Scientist: The target is a DUF1330 domain-containing protein from Alphaproteobacteria: MTRFTDTNREQFEQFKSLDRNSPINMINLVQFHDVAQYPAEHPLAADALTGAQAYKNYGAASGPIMQRVGGKIIWRGDFDLTLIGDASEVWDAMFIVQYPTAAAFLEMVTNPEYQRAVVHRQAAVLNSRLIRSRPLEVSETFE

The starting binder is an antibody Fv: VH: EVQLVESGGGLVQPKGSLKLSCAASGFTFSDYAMNWVRQAPGKGLEWVARIKYKSNSYVTYYADSVKDRFTISRDDSQSMLYLQMNNLKTEDTAMYYCVRGGFAYWGQGTSVTVSS VL: DIQMTQSPASLSASVGETVTITCRASGNIKNRLAWFQQKQGKSPQLLVYNANKLADGVPSRFSGSGSGTQYSLKINSLQPEDFGSYYCQHFSPSSVTFGGGTKLEIK

In silico complex, binder last:
């Protein structure tokens, strides 16, 4: 199974080329390492943290930055089962962050303070999906 | 450049005491857990002790072989790590290394010989 | 407490050969394992961390592998500078354990 932990240059350029002035919902699916994969030079490398603990460190470090740009968690789920898909795809965290604009998301991820926080995410994440969507009104059918 | 320089080794009699020091430079010392590791002549590596940093309340851990005899401590304002060794035994004879938390950086060691 | 059994205790090999050193843990250590090289009269140097990640500056002929209770260090195409002692290491929140070591000698 192909695993994805970070953005690549091509997809990040595509993200920047889309509309920047409208709200976005960023869909997050995250699977943690059992043991956090901090680089040997990192202060926490010897602490034997779990991936979950490292992701909590990422949340603590990045959360103020996310809130400053107007990001809000609008949905959270606790993973039960992949009913349709690759059976090996399991998730430890599932949530959606709404940003007031795509520019707000870009402001957050390009912030040097955020770049320092992302080391915790890199140590925590075994596999992930990060999907940009445009918010729609809730409806009774899929129309 | 990360540097760790041990000092304070020497010859000491059994049941004696000795205090080792390690001067750290080239990194933010207060952010890192620190360790002592020793190696008896011709033998393998043995971890001795670890001390955490301020946000973890400077918690300490010891190998069973040195527990209650050795005390690890640190002075973040001077970037110094210490090992107070009491009630020394001949089996404590070793090269003692100062080691930064992730074990990527080791000092050159200071030699301790416990002999009558 | 986790015990680490490293094998072999000594190994003779020629330049250009490929060698493998193993560590067995008494329980699942979840890749909390490192490999060190120590040349005679020198401090240990980190080779591999997190079971399979090379430390900075370590040649690609070194590789770590394994999971659970069994781990290996492989050295492809031995060079003269690779002879010395090798140690595996497990760490937990409260303790650190080294394997007994492997002395790699020139044949």
């Amino acid at each position: 199974m192909t695993r994805f932990t970070d953005t690549n240059r091509e997809q990040f350029e595509q993200f920047k080329s889309l509309d920047r002035n409208s709200p976005i919902n960023m869909i997050n699916l995250v699977q943690f390492h059992d043991v956090a994969q901090y680089p040997a030079e990192h202060p926490l490398a010897a602490d034997a943290l779990t991936g979950a603990q490292a992701y909590k460190n990422y949340g603590a470090a990045s959360g103020p930055i996310m809130q400053r740009v107007g990001g809000k968690i609008i949905w959270r789920g606790d993973f039960d089962l992949t009913l349709i898909g690759d059976a090996s795809e399991v998730w430890d965290a599932m949530f959606i962050v709404q940003y007031p604009t795509a520019a707000a998301f870009l402001e957050m991820v390009t912030n040097p303070e955020y770049q320092r926080a992302v080391v915790h995410r890199q140590a925590a994440v075994l596999n992930s999906r990060l999907i940009r969507s445009r918010p729609l009104e809730v409806s009774e059918t899929f129309e | 450049e990360v540097q760790l320089v041990e000092s304070g080794g020497g010859l000491v009699q059994p049941k004696g005491s000795l205090k080792l020091s390690c001067a750290a430079s080239g990194f933010t010392f207060s952010d890192y857990a620190m360790n002592w590791v020793r190696q008896a002549p011709g033998k393998g590596l043995e971890w001795v002790a670890r001390i955490k940093y301020k946000s973890n309340s400077y918690v300490t851990y010891y190998a069973d072989s040195v527990k209650d005899r050795f005390t690890i401590s640190r002075d973040d304002s001077q970037s110094m790590l210490y090992l107070q060794m009491n009630n020394l035994k001949t089996e404590d004879t070793a090269m003692y290394y100062c080691v930064r938390g992730g074990f990527a950086y080791w000092g050159q060691g200071t030699s301790v010989t416990v002999s009558s | 407490d986790i015990q680490m059994t490293q094998s072999p205790a000594s190994l003779s090999a020629s330049v250009g050969e490929t060698v493998t050193i193993t560590c067995r843990a008494s329980g699942n250590i979840k890749n909390r394992l490192a490999w060190f090289q120590q040349k005679q009269g020198k401090s240990p140097q980190l080779l591999v961390y997190n079971a399979n990640k090379l430390a900075d500056g370590v040649p690609s002929r070194f590789s770590g592998s394994g999971s659970g209770t069994q781990y290996s260090l492989k050295i492809n195409s031995l060079q003269p500078e690779d002879f010395g002692s090798y140690y595996c290491q497990h760490f937990s929140p409260s303790s650190v354990t080294f394997g007994g070591g492997t002395k790699l000698e020139i044949k």

Where do they meet?

Colleague: Along target residues D34 to A48, mostly loop, with A45 to D47 in a helix. Target residues take no prefix, while H: and L: mark the antibody's heavy and light chains, each numbered sequentially. The heavy chain meets E41, P43, A46 and D47, and the light chain covers V35, Q37 to A40, A46 and A48. However plausible, all these structures and binding effects are computed, not measured.

Scientist: The first step pairs H:A104D in CDR-H3 with L:R32I in CDR-L1. The alanine grazes A40, while the arginine lies against V35 and A48 and hydrogen-bonds to the A48 backbone. What happens?

Colleague: Computed binding goes up sharply, making this the current lead. H:D104 rests against A40, and L:I32 keeps V35 but releases A48. H:R100 also loses its hydrogen bond to the E41 backbone. Closer packing at A40 and a nonpolar partner for V35 may outweigh those losses, but I can't credit either swap alone.

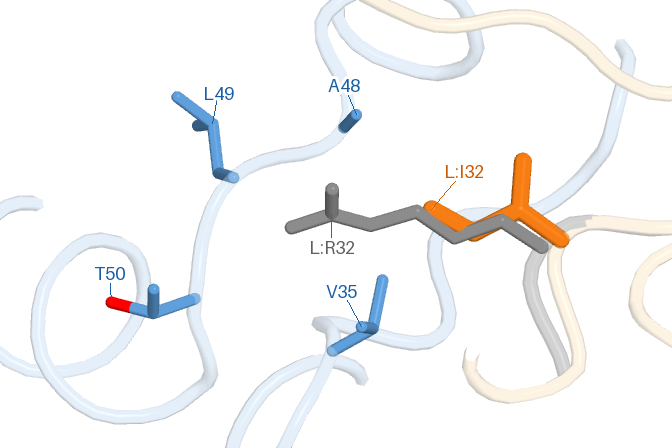
L:R32I near V35, A48, L49 and T50, with the old side chain gray, the new one orange and target residues blue. Each close-up shows one of several predicted models, with close polar atoms joined by dashes; the text goes by what most predictions agree on, which may be fewer bonds.

Scientist: What about H:D104T with L:Y49W? The aspartate touches A40, and the framework tyrosine lies over P39 and A40.

Colleague: That is predicted to impair binding severely. The variant has no reliable modelled placement, so its contacts are unknown. Tryptophan might be too bulky there, though losing the aspartate could also matter.

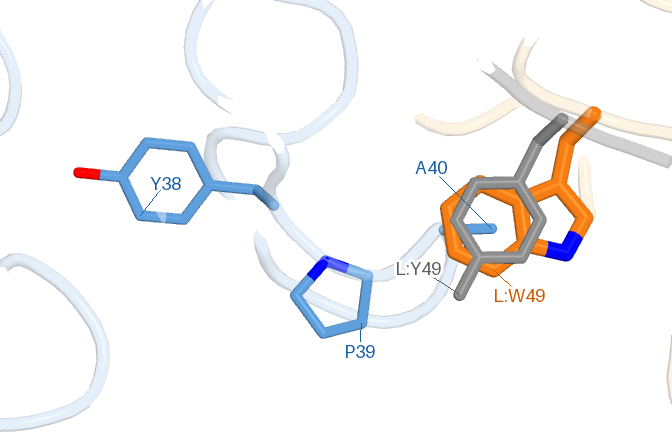
L:Y49W beside target Y38, P39 and A40.

Scientist: Take L:N50L, in CDR-L2. The asparagine sits against Q37 and hydrogen-bonds to it.

Colleague: Predicted binding improves, and the swap is kept. Leucine gives up the hydrogen bond but stays against Q37, which L:K53 now touches too. Glutamine has a nonpolar stretch below its amide, and covering that may be worth more here than the bond.

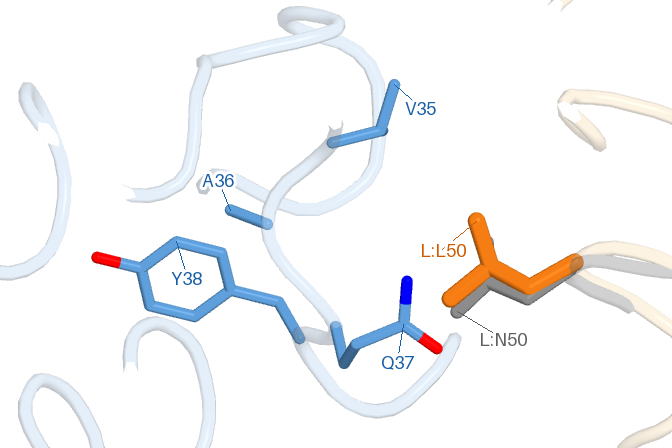
L:N50L with target residues V35 to Y38.

Scientist: In CDR-H1, H:D31 leans on P43. How does H:D31G fare?

Colleague: Computed binding goes down, so the aspartate stays. Glycine hardly reaches P43. The likely cost is lost contact with the proline ring, perhaps along with a looser loop.

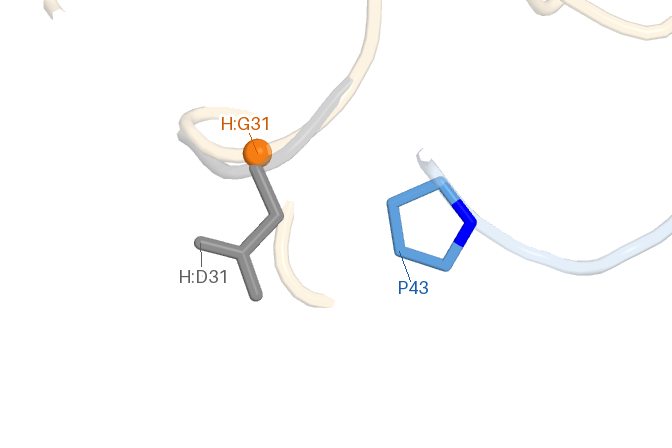
H:D31G next to target P43.

Scientist: And H:D31F together with L:L50N? The outgoing residues touch P43 and Q37, respectively.

Colleague: There is a large drop in predicted binding. Phenylalanine still meets P43, and the restored asparagine touches Q37 and hydrogen-bonds to the Y38 backbone, but L:K53 leaves Q37. Undoing the leucine probably explains part of the drop, while the phenylalanine's share isn't isolated.

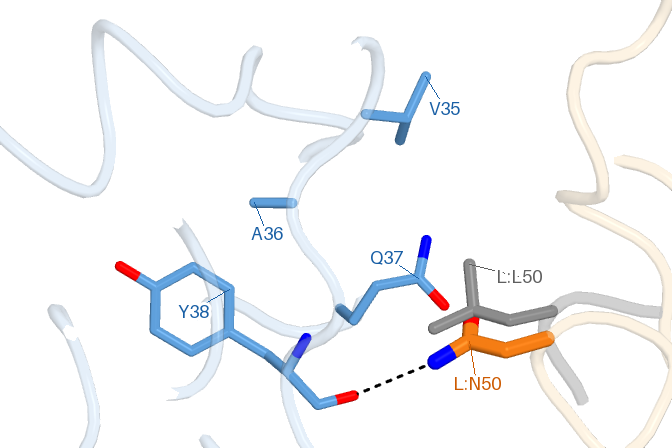
L:L50N alongside target V35, A36, Q37 and Y38.

Scientist: Consider H:Y32R with H:R100H. The tyrosine hydrogen-bonds to the E41 backbone and lies against H42 and P43, while the CDR-H3 arginine only brushes E41.

Colleague: Computed binding falls steeply, and no dependable bound arrangement emerges. An arginine near a glutamate may look attractive, but the tyrosine engages backbone and two rings, a job that a flexible, charged chain may do poorly. The histidine could contribute as well.

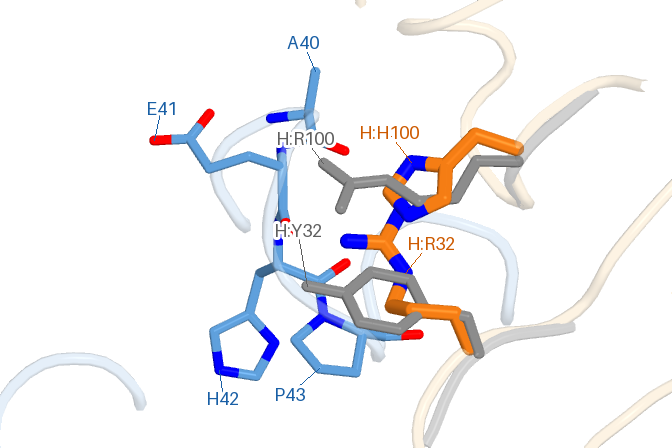
H:Y32R and H:R100H superimposed on the earlier design's pose, with target A40 to E41, H42 and P43.

Scientist: What does L:L50I do, where leucine rests on Q37?

Colleague: It is predicted to impair binding, so leucine remains. Isoleucine also rests on Q37, and the contacts don't explain the difference. Branching closer to the backbone may fit less comfortably.

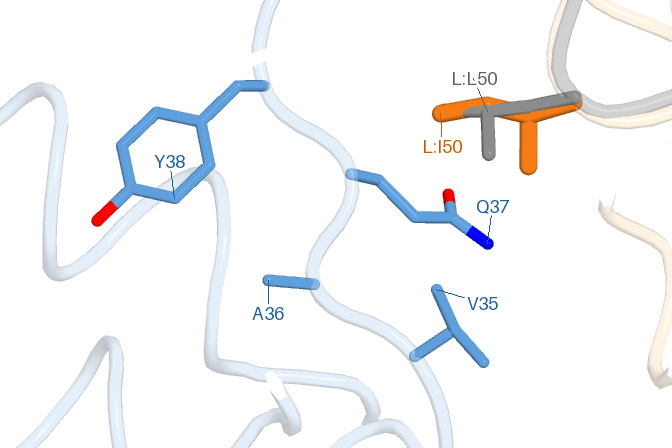
L:L50I facing the target stretch from V35 to Y38.

Scientist: This step combines H:Y53T and L:K30N. The CDR-H2 tyrosine presses against D47 and hydrogen-bonds to it, and the CDR-L1 lysine touches V35.

Colleague: Together they lower computed binding. Threonine makes no lasting target contact, and asparagine scarcely meets V35. Both replacements are shorter, so lost reach at either position is a plausible cause.

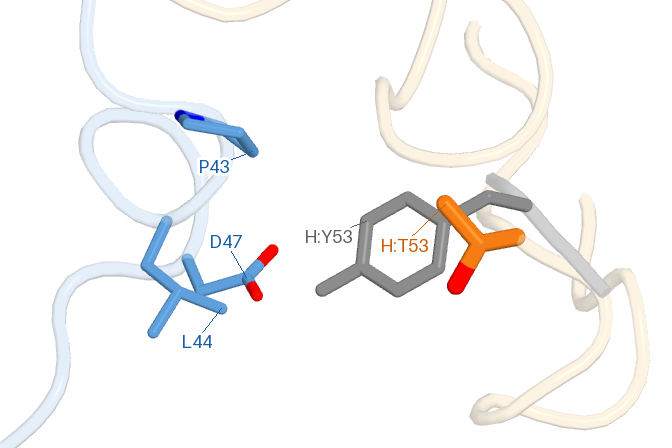
H:Y53T with target P43, L44 and D47.

Scientist: How about L:L50Y plus L:P93G? The leucine covers Q37, and the proline, in CDR-L3, sits against A48.

Colleague: The pair is predicted to impair binding greatly. Tyrosine keeps Q37 and adds a hydrogen bond to the A36 backbone, while glycine only skims A48. The larger ring may fit poorly despite that bond, or trading rigid proline for glycine may loosen the loop.

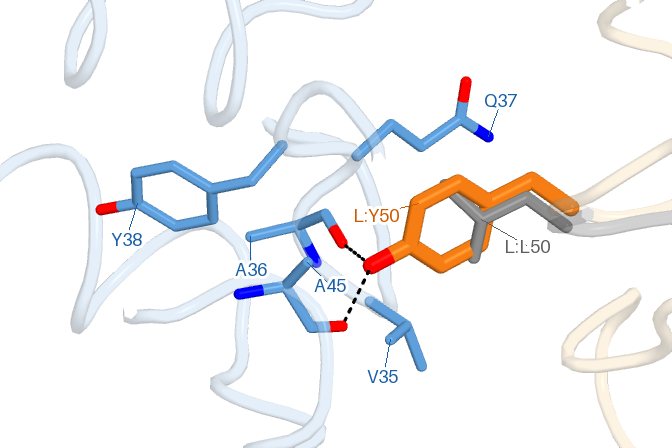
L:L50Y among target V35 to Y38 and A45.

Scientist: Suppose L:P93G comes with H:Y53G instead, replacing the proline on A48 and the tyrosine bonded to D47.

Colleague: Computed binding goes down relative to the current lead. H:G53 has no stable contact, and L:G93 merely brushes A46, D47 and A48, though H:N56 picks up a hydrogen bond to D47. That bond may cushion the loss. Since this drop is smaller than the previous one, L:P93G probably doesn't explain all of that earlier result.

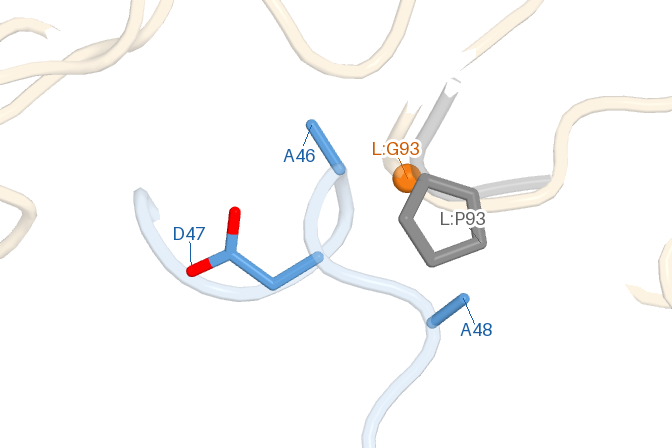
L:P93G near target A46, D47 and A48.

Scientist: H:K52 in CDR-H2 forms a salt bridge with D47, and L:F91 in CDR-L3 lies on A46. What comes of H:K52R with L:F91S?

Colleague: Predicted binding is far weaker, and the antibody can't be placed with confidence. Arginine preserves the charge but changes its reach and shape, while serine removes a broad nonpolar surface. Either could upset the fit around the helix.

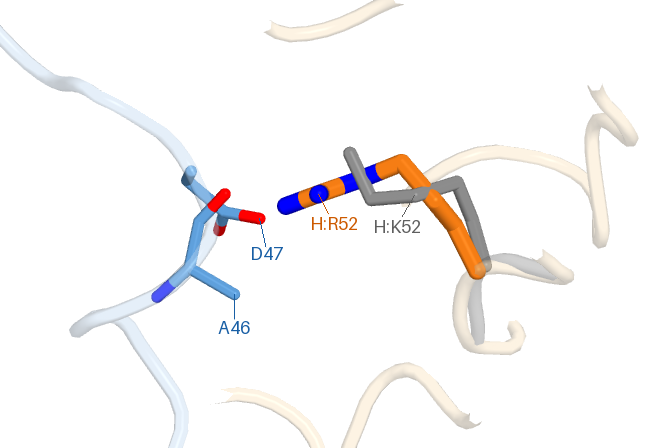
H:K52R overlaid on the earlier design's pose, beside target A46 and D47.

Scientist: Now H:Y32R is paired with L:K30Y. The outgoing tyrosine engages E41, H42 and P43, and the lysine meets V35.

Colleague: Computed binding drops a long way, with no trustworthy complex to inspect. Both variants carrying H:Y32R behave this way, which suggests that the tyrosine matters, although each includes a second swap.

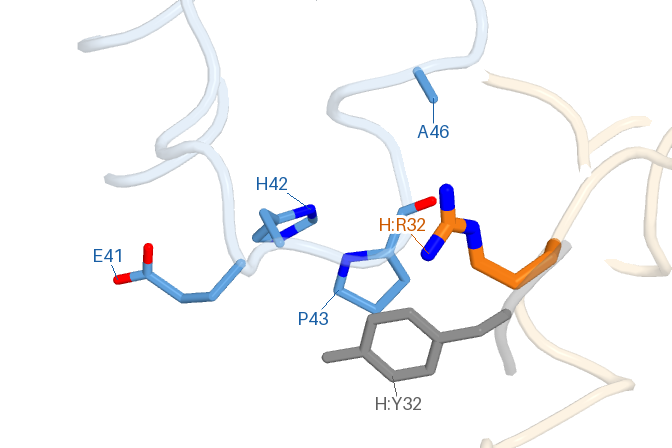
H:Y32R with target E41, H42, P43 and A46.

Scientist: What about L:Y49V alone, replacing the ring over P39 and A40?

Colleague: It is predicted to impair binding heavily. Valine loses P39 and hardly reaches A40, so this framework position seems to need tyrosine's reach and flat face. The earlier tryptophan variant hints that not just any aromatic ring will do, but it carries another swap.

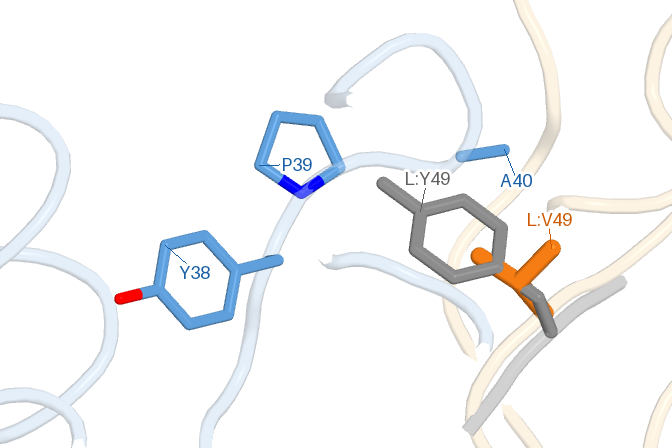
L:Y49V opposite target Y38, P39 and A40.

Scientist: Take H:G102A with L:K30R. The CDR-H3 glycine makes only glancing contact with A40, A45 and A46, and the lysine rests on V35.

Colleague: Computed binding goes up, and both swaps join the current lead. Alanine settles against A45 and A46, arginine keeps V35 while forming a salt bridge with D34, and H:D104 gains contact with E41. The methyl group probably fills a small gap, and the longer basic side chain appears to reach a new partner. Their separate contributions are unknown.

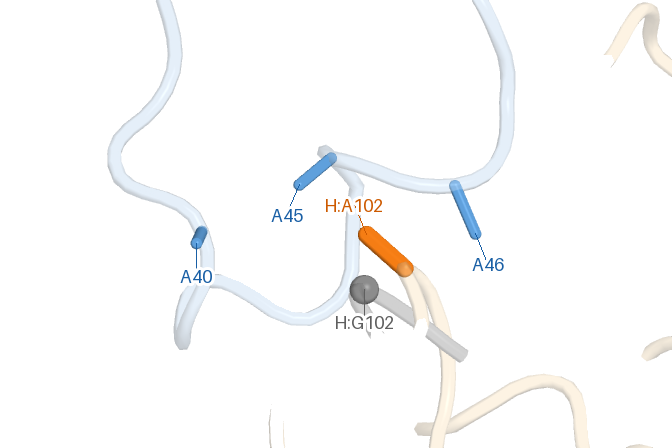
H:G102A beside target A40, A45 and A46.

Scientist: And H:D104W, where the aspartate now touches A40 and E41?

Colleague: A large loss of predicted binding follows, so the aspartate stays. Tryptophan keeps A40 but not E41, and H:Y32 loses H42, although H:R100 regains its bond to the E41 backbone. The bulky ring may shift its neighbours out of a better fit.

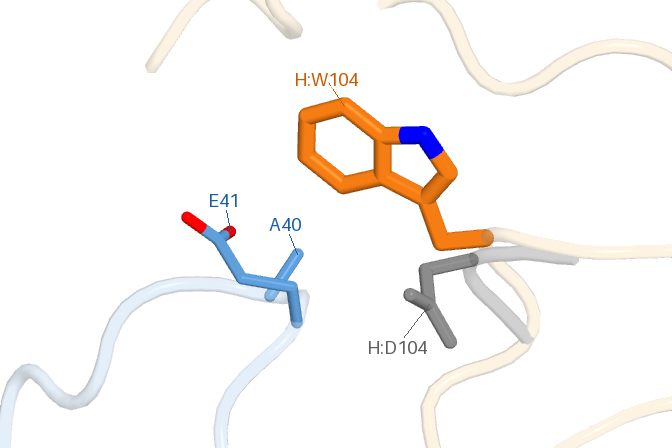
H:D104W next to target A40 and E41.

Scientist: Which design comes out best overall?

Colleague: The one carrying H:G102A, H:A104D, L:K30R, L:R32I and L:N50L. Its computed binding is far better than the starting design's, and its interface is modelled with confidence.

Its sequence is: VH: EVQLVESGGGLVQPKGSLKLSCAASGFTFSDYAMNWVRQAPGKGLEWVARIKYKSNSYVTYYADSVKDRFTISRDDSQSMLYLQMNNLKTEDTAMYYCVRGAFDYWGQGTSVTVSS VL: DIQMTQSPASLSASVGETVTITCRASGNIRNILAWFQQKQGKSPQLLVYLANKLADGVPSRFSGSGSGTQYSLKINSLQPEDFGSYYCQHFSPSSVTFGGGTKLEIK

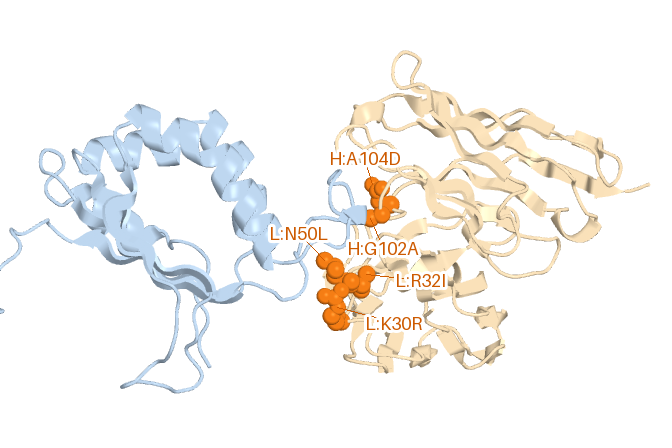
The whole final complex, with the target pale blue, the binder pale orange and side chains that differ from the start as orange spheres.

Scientist: So what does this target want from a binder?

Colleague: The predictions favor side chains sized to lie closely along the loop and helix. On the light chain, that means leucine at L:50 against Q37 and tyrosine at L:49 over P39 and A40. On the heavy chain, they favor aspartate over glycine at H:31, beside P43, and over tryptophan at H:104, beside A40 and E41.

Paired swaps give less direct support for isoleucine at L:32 on V35, arginine at L:30 reaching D34, and a small alanine at H:102 against A45 and A46. They also argue for keeping H:Y32 on E41 to P43, H:K52 and H:Y53 on D47, L:F91 on A46 and L:P93 on A48.

The predictions discourage trimming these contacts down to glycine or short polar residues, adding bulky rings at H:104 or L:50, and assuming that similar side chains are interchangeable. An extra hydrogen bond alone is a poor guide here, since computed binding can rise when one is lost and fall when one is gained.